# Stepwise mutation of a minibinder against serine/threonine-protein kinase pkn1

The target is serine/threonine-protein kinase pkn1.

Target sequence: MSHESSPQTDAPTDPPREGMVWVPGGTFTMGSDDHYPEEGPTRRVEVDGVWMDRTPVTTAEFREFVEDTGYVTLAERDPDPADYPGADPEMLVPGSAVFVQPDRPVSLREPSNWWAYVPGANWRQPLGPDGDETDRSNHPVVHVAHEDAAAYAEWADKRLPTEAEHERASRGGLEAKEFAWGDEFMPDGNPMANTWQGTFPYENTEVDGYVRTSPVGAFPANGYGLEDIIGNVWEWTNDWFRARTGGETPACLRRRTPAAGPGRRAWARGTRVGYRGKC

Starting minibinder sequence: MKRVKRVPLPPSYGDGIRILFAVKYRDFVVAFLINDDTGREYKLFVKINSDSDNFYAEIDEEGYLRVYF

Structure prediction before any mutation:
């Protein structure tokens, strides 16, 4: 019998690792009918309790993995020329997508209006080789493909959460609330997450004090003790969107980090891992 | 913009490929793709011979990448 079948409200053990919190199992309303079509329809979902890392995986944590294993992320790998017969090899370069703020209003139908492919952008240099020298060791690691996130999780003796686990965790024990902390986007005028402030994507007022990613823990934890579970970066999950009715949305690229409300754009693709617990 | 480029996917990507998103790089579109069965992600560079940043990309019913620009 799996240990995950124990009581849903209390942790069954001490945390398996420092920096993890218990997300109690139970039934909750998953999804939203009010924002993006891929978030609906709402449904009642039951999940087992899970241990989850308090924060997204940091650059420092990911660096430890890379230094221990020699892992090379998708963003760092050379494209295989065999897949592109007749292409100019100089144009097939490693890199990743980077947010580039427009200087004017742009159509929201065209993501290329604010995302650009930047050669040499990766987890080591998130803005590319010509970027700044900001120390992001305590920021969420970014430019992480799904396979990179899965490899990190395996090395750490953890796994990616399911979409249901991630959404359960993000709600923080609040039912049917608009945000992970309640119904008010900025309680008492305080930013509760690193999100876009102003008219996306051309105007950022920076009310939360950040232009791009922020250090982990810069904002209050939710009711379960999870930090940055909304905003900051998108976080990978490990299940398929086809379990939902309606349109197609990749389950492995979760929209969870773009929360409902104004300015809800994540800065990059990061990851968070958790431990389901061994029985 | 009404031009369309239709590109077969490399056979090594397998079946069940979906587009995650696409971005512009010079006169290329870089499509980020994932195989639903394996979780492997791929970057596919598609030359479109256009300076416009306006494009739309999708996987069609026959499994080809279509780029409208």
């Amino acid at each position: 019998m799996s240990h995950e079948s124990s009581p849903q409200t209390d942790a069954p053990t001490d945390p398996p690792r420092e920096g993890m919190v218990w997300v109690p199992g139970g039934t909750f309303t998953m999804g939203s009918d009010d924002h993006y079509p891929e978030e609906g329809p709402t449904r009642r979902v039951e999940v087992d309790g899970v241990w989850m890392d308090r924060t997204p995986v940091t650059t420092a944590e990911f660096r430890e993995f890379v230094e221990d294993t020699g892992y090379v992320t998708l963003a760092e790998r050379d494209p295989d020329p065999a897949d592109y017969p007749g292409a100019d090899p100089e144009m097939l370069v490693p890199g990743s997508a980077v947010f580039v703020q427009p200087d004017r209003p742009v159509s929201l139908r065209e993501p290329s209006n604010w995302w650009a492919y930047v050669p040499g952008a990766n987890w080591r240099q998130p803005l590319g080789p010509d970027g700044d020298e900001t120390d992001r060791s305590n920021h969420p690691v970014v430019h992480v493909a799904h396979e990179d996130a899965a490899a990190y999780a395996e090395w750490a003796d953890k796994r990616l959460p399911t979409e249901a686990e991630h959404e359960r965790a993000s709600r923080g024990g609040l039912e049917a609330k608009e945000f992970a902390w309640g119904d008010e986007f900025m309680p008492d005028g305080n930013p509760m997450a690193n999100t876009w402030q102003g008219t996306f994507p051309y105007e950022n007022t920076e009310v939360d004090g950040y232009v791009r990613t922020s250090p982990v823990g810069a904002f209050p934890a939710n009711g379960y003790g999870l930090e940055d579970i909304i905003g900051n970066v998108w976080e990978w999950t490990n299940d398929w969107f086809r379990a939902r009715t309606g349109g197609e949305t990749p389950a492995c690229l979760r929209r969870r980090t773009p929360a409902a409300g104004p300015g809800r754009r994540a800065w990059a693709r990061g990851t968070r891992v958790g431990y389901r617990g061994k029985c | 913009m009404k031009r369309v480029k239709r590109v077969p996917l490399p056979p090594s990507y397998g079946d069940g490929i979906r587009i995650l998103f696409a971005v512009k790089y010079r006169d290329f579109v870089v499509a980020f793709l994932i195989n639903d069965d394996t979780g492997r992600e791929y970057k596919l560079f598609v030359k479109i011979n256009s300076d416009s940043d306006n494009f739309y990309a999708e996987i069609d019913e026959e499994g080809y990448l279509r780029v409208y620009f």

All structures and binding outcomes are computer predictions, with designs compared by how a model scores their interface.

## Step 1. V23T and K24L

Together, V23T and K24L give a large predicted loss against the starting design. On binder strand 2, V23 rests against target W115, A116 and Y117; T23 hydrogen-bonds to the W115 backbone and keeps Y117 but loses A116. The main-chain hydrogen bond from binder position 24 to target Y117 also disappears, suggesting disturbed strand pairing.

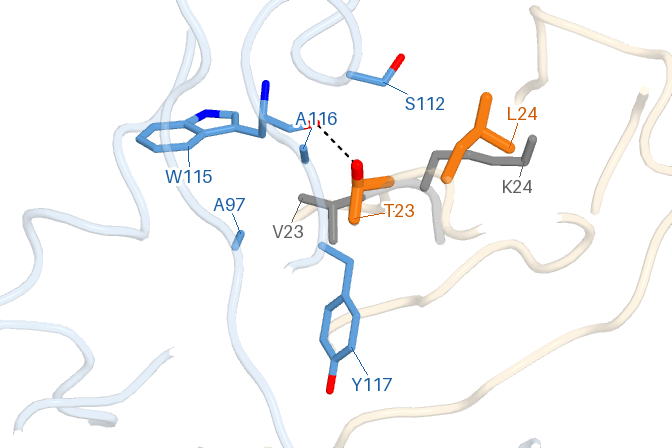
V23T and K24L, with old side chains in gray, new ones in orange, and target residues including W115, A116 and Y117 in blue. Throughout, dashed lines are the polar contacts of just the one model drawn; only those that persist from model to model count as bonds in the text.

## Step 2. V30M and K43M

The V30M and K43M variant is far inferior by the score. Originally, binder V30 touches target Y117, while binder K43 lies against target L74 and hydrogen-bonds with Y84, G95 and Y117. The variant cannot be placed reliably, so the cause is uncertain, but methionine lacks lysine's hydrogen-bonding amine.

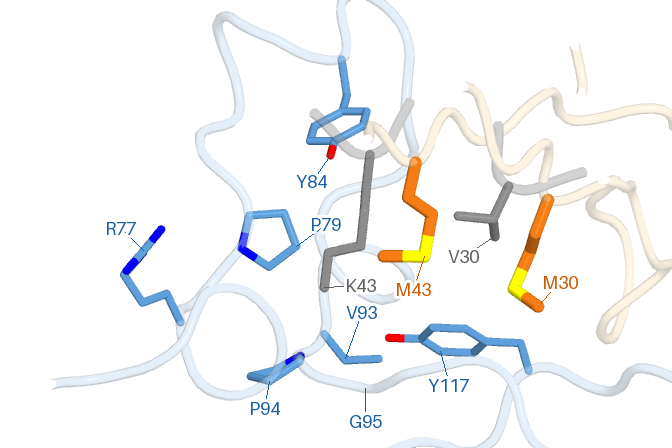
K43M and V30M, with target Y84, G95 and Y117.

## Step 3. F21S and K43Y

Combining F21S with K43Y brings a large predicted loss. Binder F21, on strand 2, normally meets target A97 and R269. No dependable binding mode emerges; serine may be too small for that surface, and tyrosine may fit poorly into the polar network of binder K43.

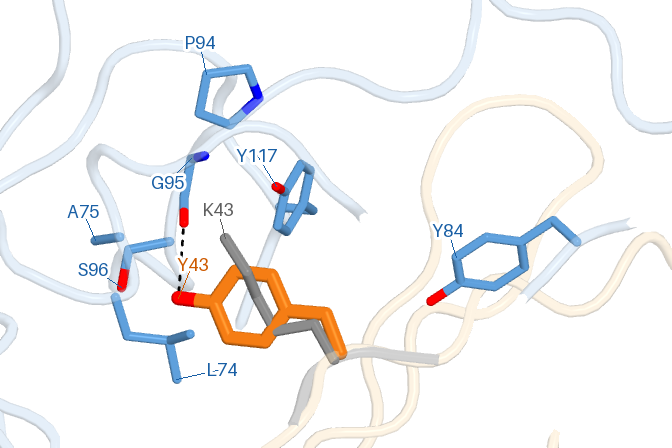
K43Y, with target L74, Y84, G95 and Y117.

## Step 4. M1H and F55T

M1H and F55T leave the score essentially unchanged. Both binder loop positions acquire hydrogen bonds: H1 to target E110, which methionine only grazed, and T55 to target S112, replacing a packing contact. Such bonds may do little more than replace those to water. Neither mutation is kept.

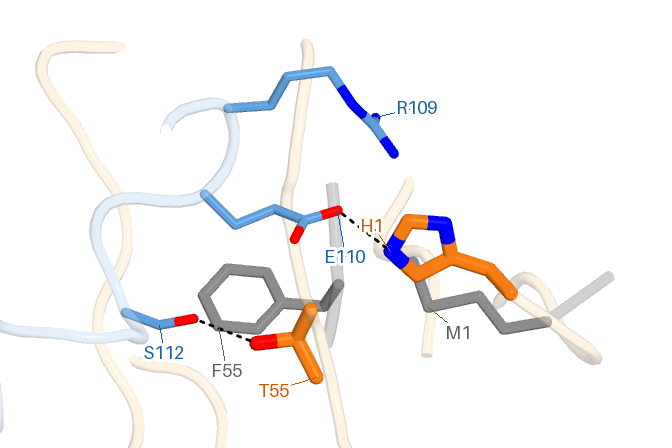
F55T and M1H, with target R109, E110 and S112.

## Step 5. E41W and N54H

With E41W and N54H, the design is inferior by the score. On binder strand 4, W41 retains contact with target L74 and A145 and adds W236, but gives up glutamate's salt bridge to R269 and hydrogen bond to the H146 backbone. Binder position 54 remains marginal, so the missing carboxylate is the likelier cause.

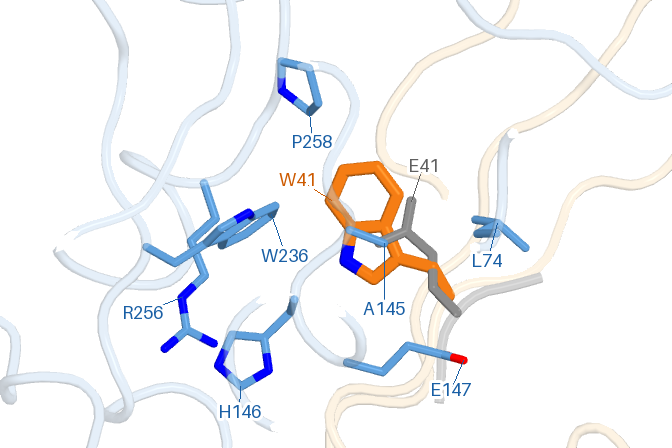
E41W, with target L74, A145, H146 and W236.

## Step 6. F32N and I34M

A predicted loss follows F32N and I34M, both on binder strand 3. M34 reaches target W240 as well as H146, but N32 no longer meets target Y117 as the phenylalanine did. Removing that aromatic contact plausibly outweighs the longer reach of methionine.

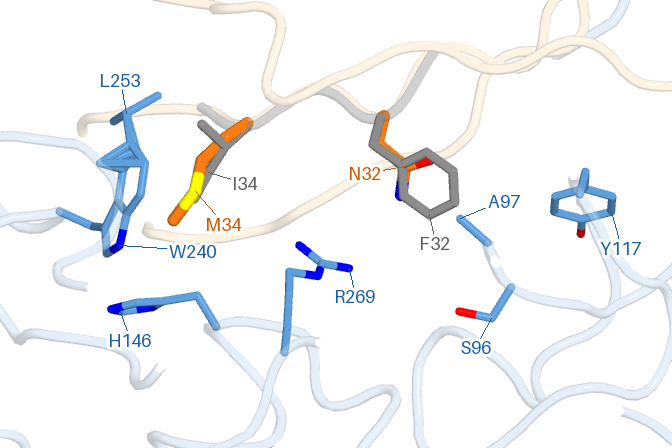
I34M and F32N, with target Y117, H146, W240 and R269.

## Step 7. L20A and I34E

L20A with I34E scores as inferior to the starting design. Shortening binder L20 removes its contact with target L253. Binder E34 loses target H146 and only skims W236 and R269, suggesting that a carboxylate suits this largely aromatic patch poorly, although either mutation could be responsible.

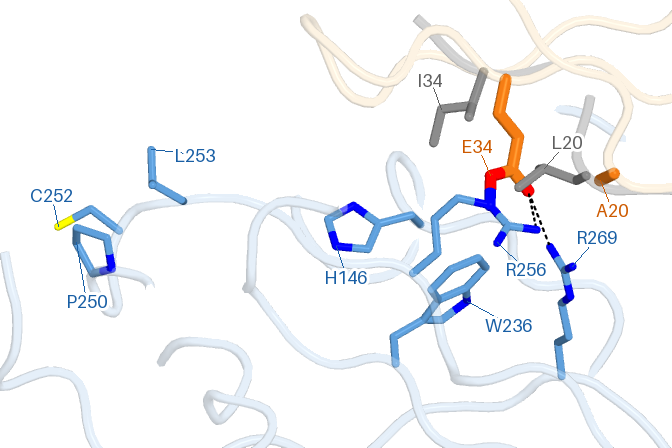
I34E and L20A, with target H146, W236, L253 and R269.

## Step 8. R40K and E41R

For R40K plus E41R, the predicted loss is large. Binder R40 has only a glancing contact with target E147, whereas binder E41 pairs with target R269. The variant has no reliable placement, but reversing the charge at position 41 would be expected to turn that attraction into repulsion.

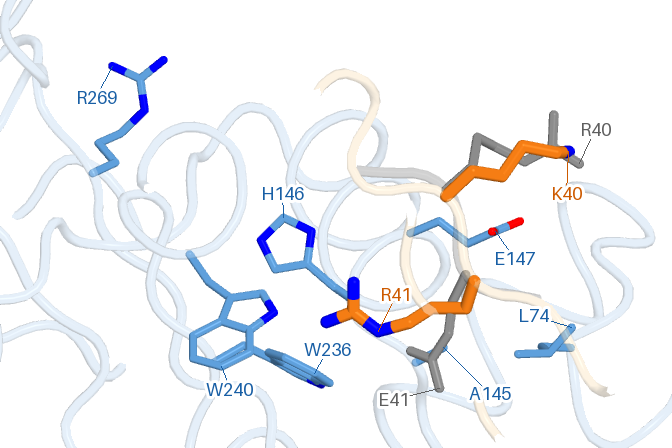
E41R and R40K, with target L74, E147 and R269.

## Step 9. L44V and N54S

L44V and N54S produce a predicted loss. Binder L44, on strand 4, leans on target Y84, which the shorter valine scarcely reaches; binder I34 also loses target H146. Binder position 54 stays peripheral, pointing to reduced packing as the cause. The starting sequence remains the best design so far.

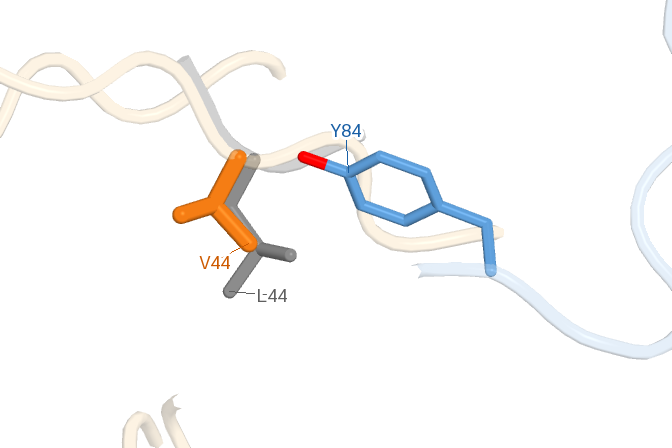
L44V, with target Y84.

## Step 10. I34F and G39L

The design carrying I34F and G39L is superior by the score. Binder F34 keeps target H146 and adds W240, while binder L39 settles against target H146 and F241, where glycine offered no side chain. Fuller hydrophobic coverage of these rings probably explains the gain, though neither mutation is tested alone. Both are carried forward.

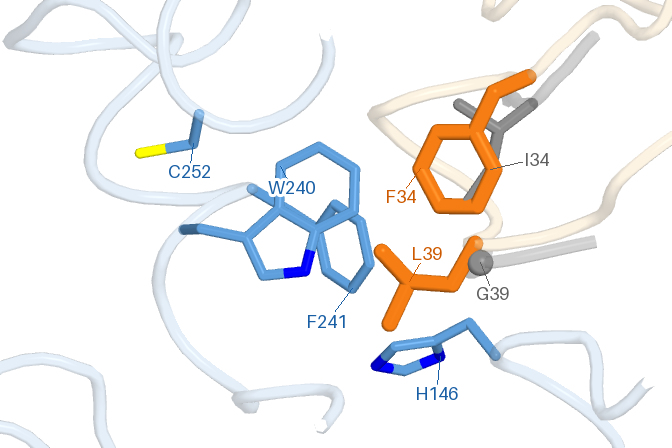
I34F and G39L, with target H146, W240 and F241.

## Step 11. S12Y and K24F

Adding S12Y and K24F yields a score comparable to that of the best design so far. Binder Y12 touches and hydrogen-bonds to target D83, which serine hardly reached. At binder position 24, a backbone bond to target S112 gives way to packing there and a main-chain bond with Y117. These contacts bring no evident benefit, and the pair is dropped.

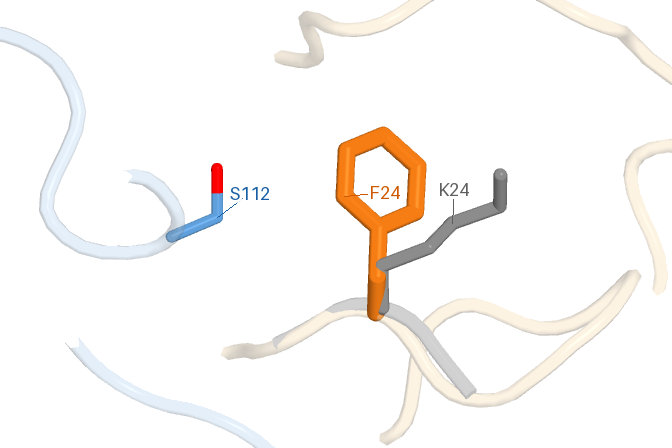
K24F, with target S112.

## Step 12. L20P and L44E

L20P and L44E make the design markedly inferior by the score. Beforehand, binder L20 only brushes target R269, and binder L44 sits against target Y84. No trustworthy complex is obtained. Proline, lacking a backbone NH, may disrupt strand 2, while glutamate may be a poor partner for the tyrosine ring.

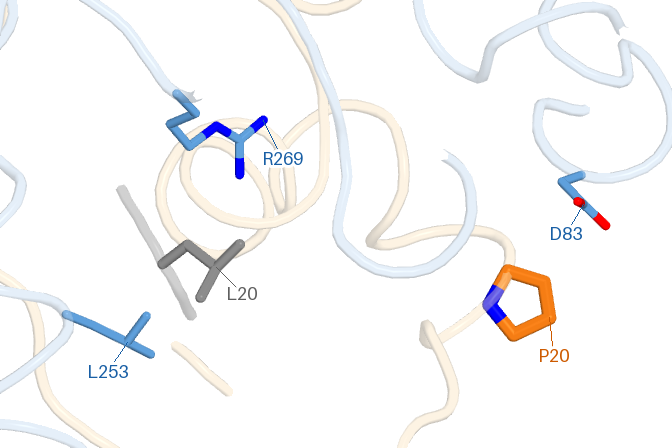
L20P, with the variant overlaid on the earlier design's pose and target D83, L253 and R269 shown.

## Step 13. A22L and R40K

The score holds about level with A22L and R40K. Binder position 22 still makes little contact with target P111 and S112. Binder K40 preserves the salt bridge to target E147 and avoids the like charge of R77, but loses arginine's packing against E147. These effects may cancel, and neither mutation is retained.

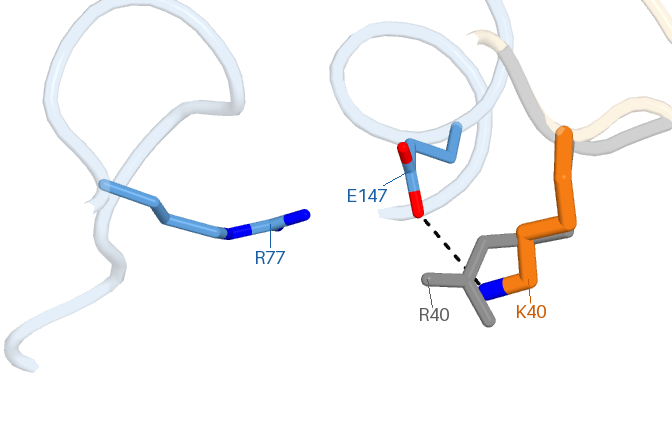
R40K, with target R77 and E147.

## Step 14. V23A and K47N

V23A and K47N deliver a predicted gain. Binder A23 meets target A116 in addition to W115 and Y117, and binder K24 gains main-chain hydrogen bonds with both W115 and Y117. A smaller side chain may let the strands pair more closely. Binder position 47 has no persistent target contact before or after, though an indirect contribution is possible. This becomes the best design so far.

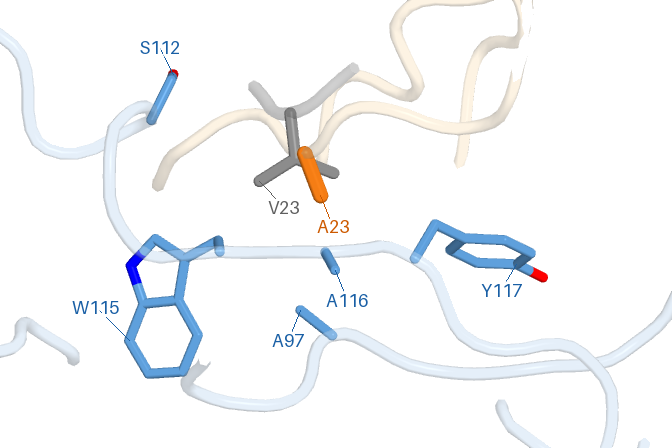
V23A, with target W115, A116 and Y117.

## Step 15. F34I and E41F

Pairing F34I with E41F causes a large predicted loss. Binder I34 gives up the phenylalanine's contacts with target H146 and W236. Binder F41 keeps target L74 and A145 and reaches W236, but cannot form the R269 salt bridge. The main-chain bond from binder K24 to target W115 also goes. Both mutations may contribute, and neither is kept.

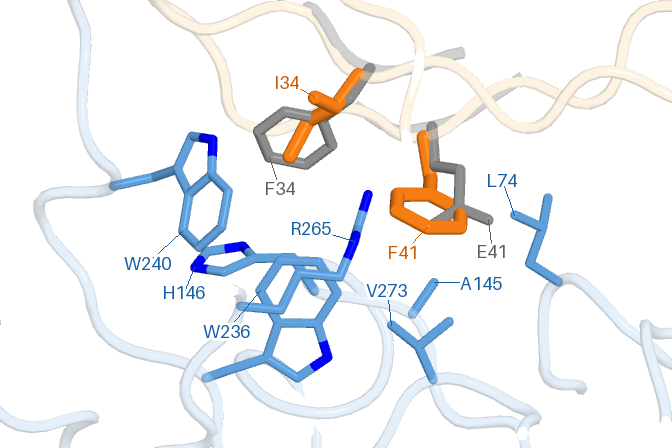
E41F and F34I, with target L74, A145, H146 and W236.

## Final design and target preferences

The overall best design carries V23A, I34F, G39L and K47N. It is superior to the start by the score, and its interface is modelled with confidence.

Final sequence: MKRVKRVPLPPSYGDGIRILFAAKYRDFVVAFLFNDDTLREYKLFVNINSDSDNFYAEIDEEGYLRVYF

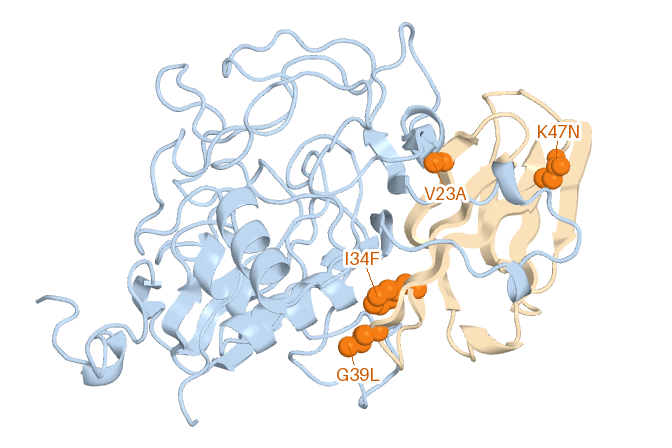
The final complex, with the target in pale blue, the binder in pale orange and side chains that differ from the start as orange spheres.

The predictions favor a binder whose strand 2 pairs with the backbone of target W115 and Y117. Alanine at binder position 23 appears to suit this arrangement, whereas threonine accompanies a large loss. Binder Y25, V30, F32 and F45 supply aromatic and aliphatic packing around target Y117, with binder F21 on target A97 and binder L44 on target Y84. Bulky hydrophobic residues at binder positions 34 and 39, here phenylalanine and leucine, are jointly favored near target H146.

The predictions also favor keeping binder E41 for its salt bridge to target R269, and binder K43 for its hydrogen bonds to target G95 and Y117. Every variant replacing either is inferior, although each carries a second mutation. Binder position 40 appears to accept arginine or lysine opposite target E147.

On the same paired evidence, the binder changes to avoid are aromatic or positive residues at 41, methionine or tyrosine at 43, polar replacements at 21, 32 or 34, a shorter or charged residue at 44, and proline within strand 2. Extra hydrogen bonds from loop positions 1, 12 and 55 come with no predicted gain.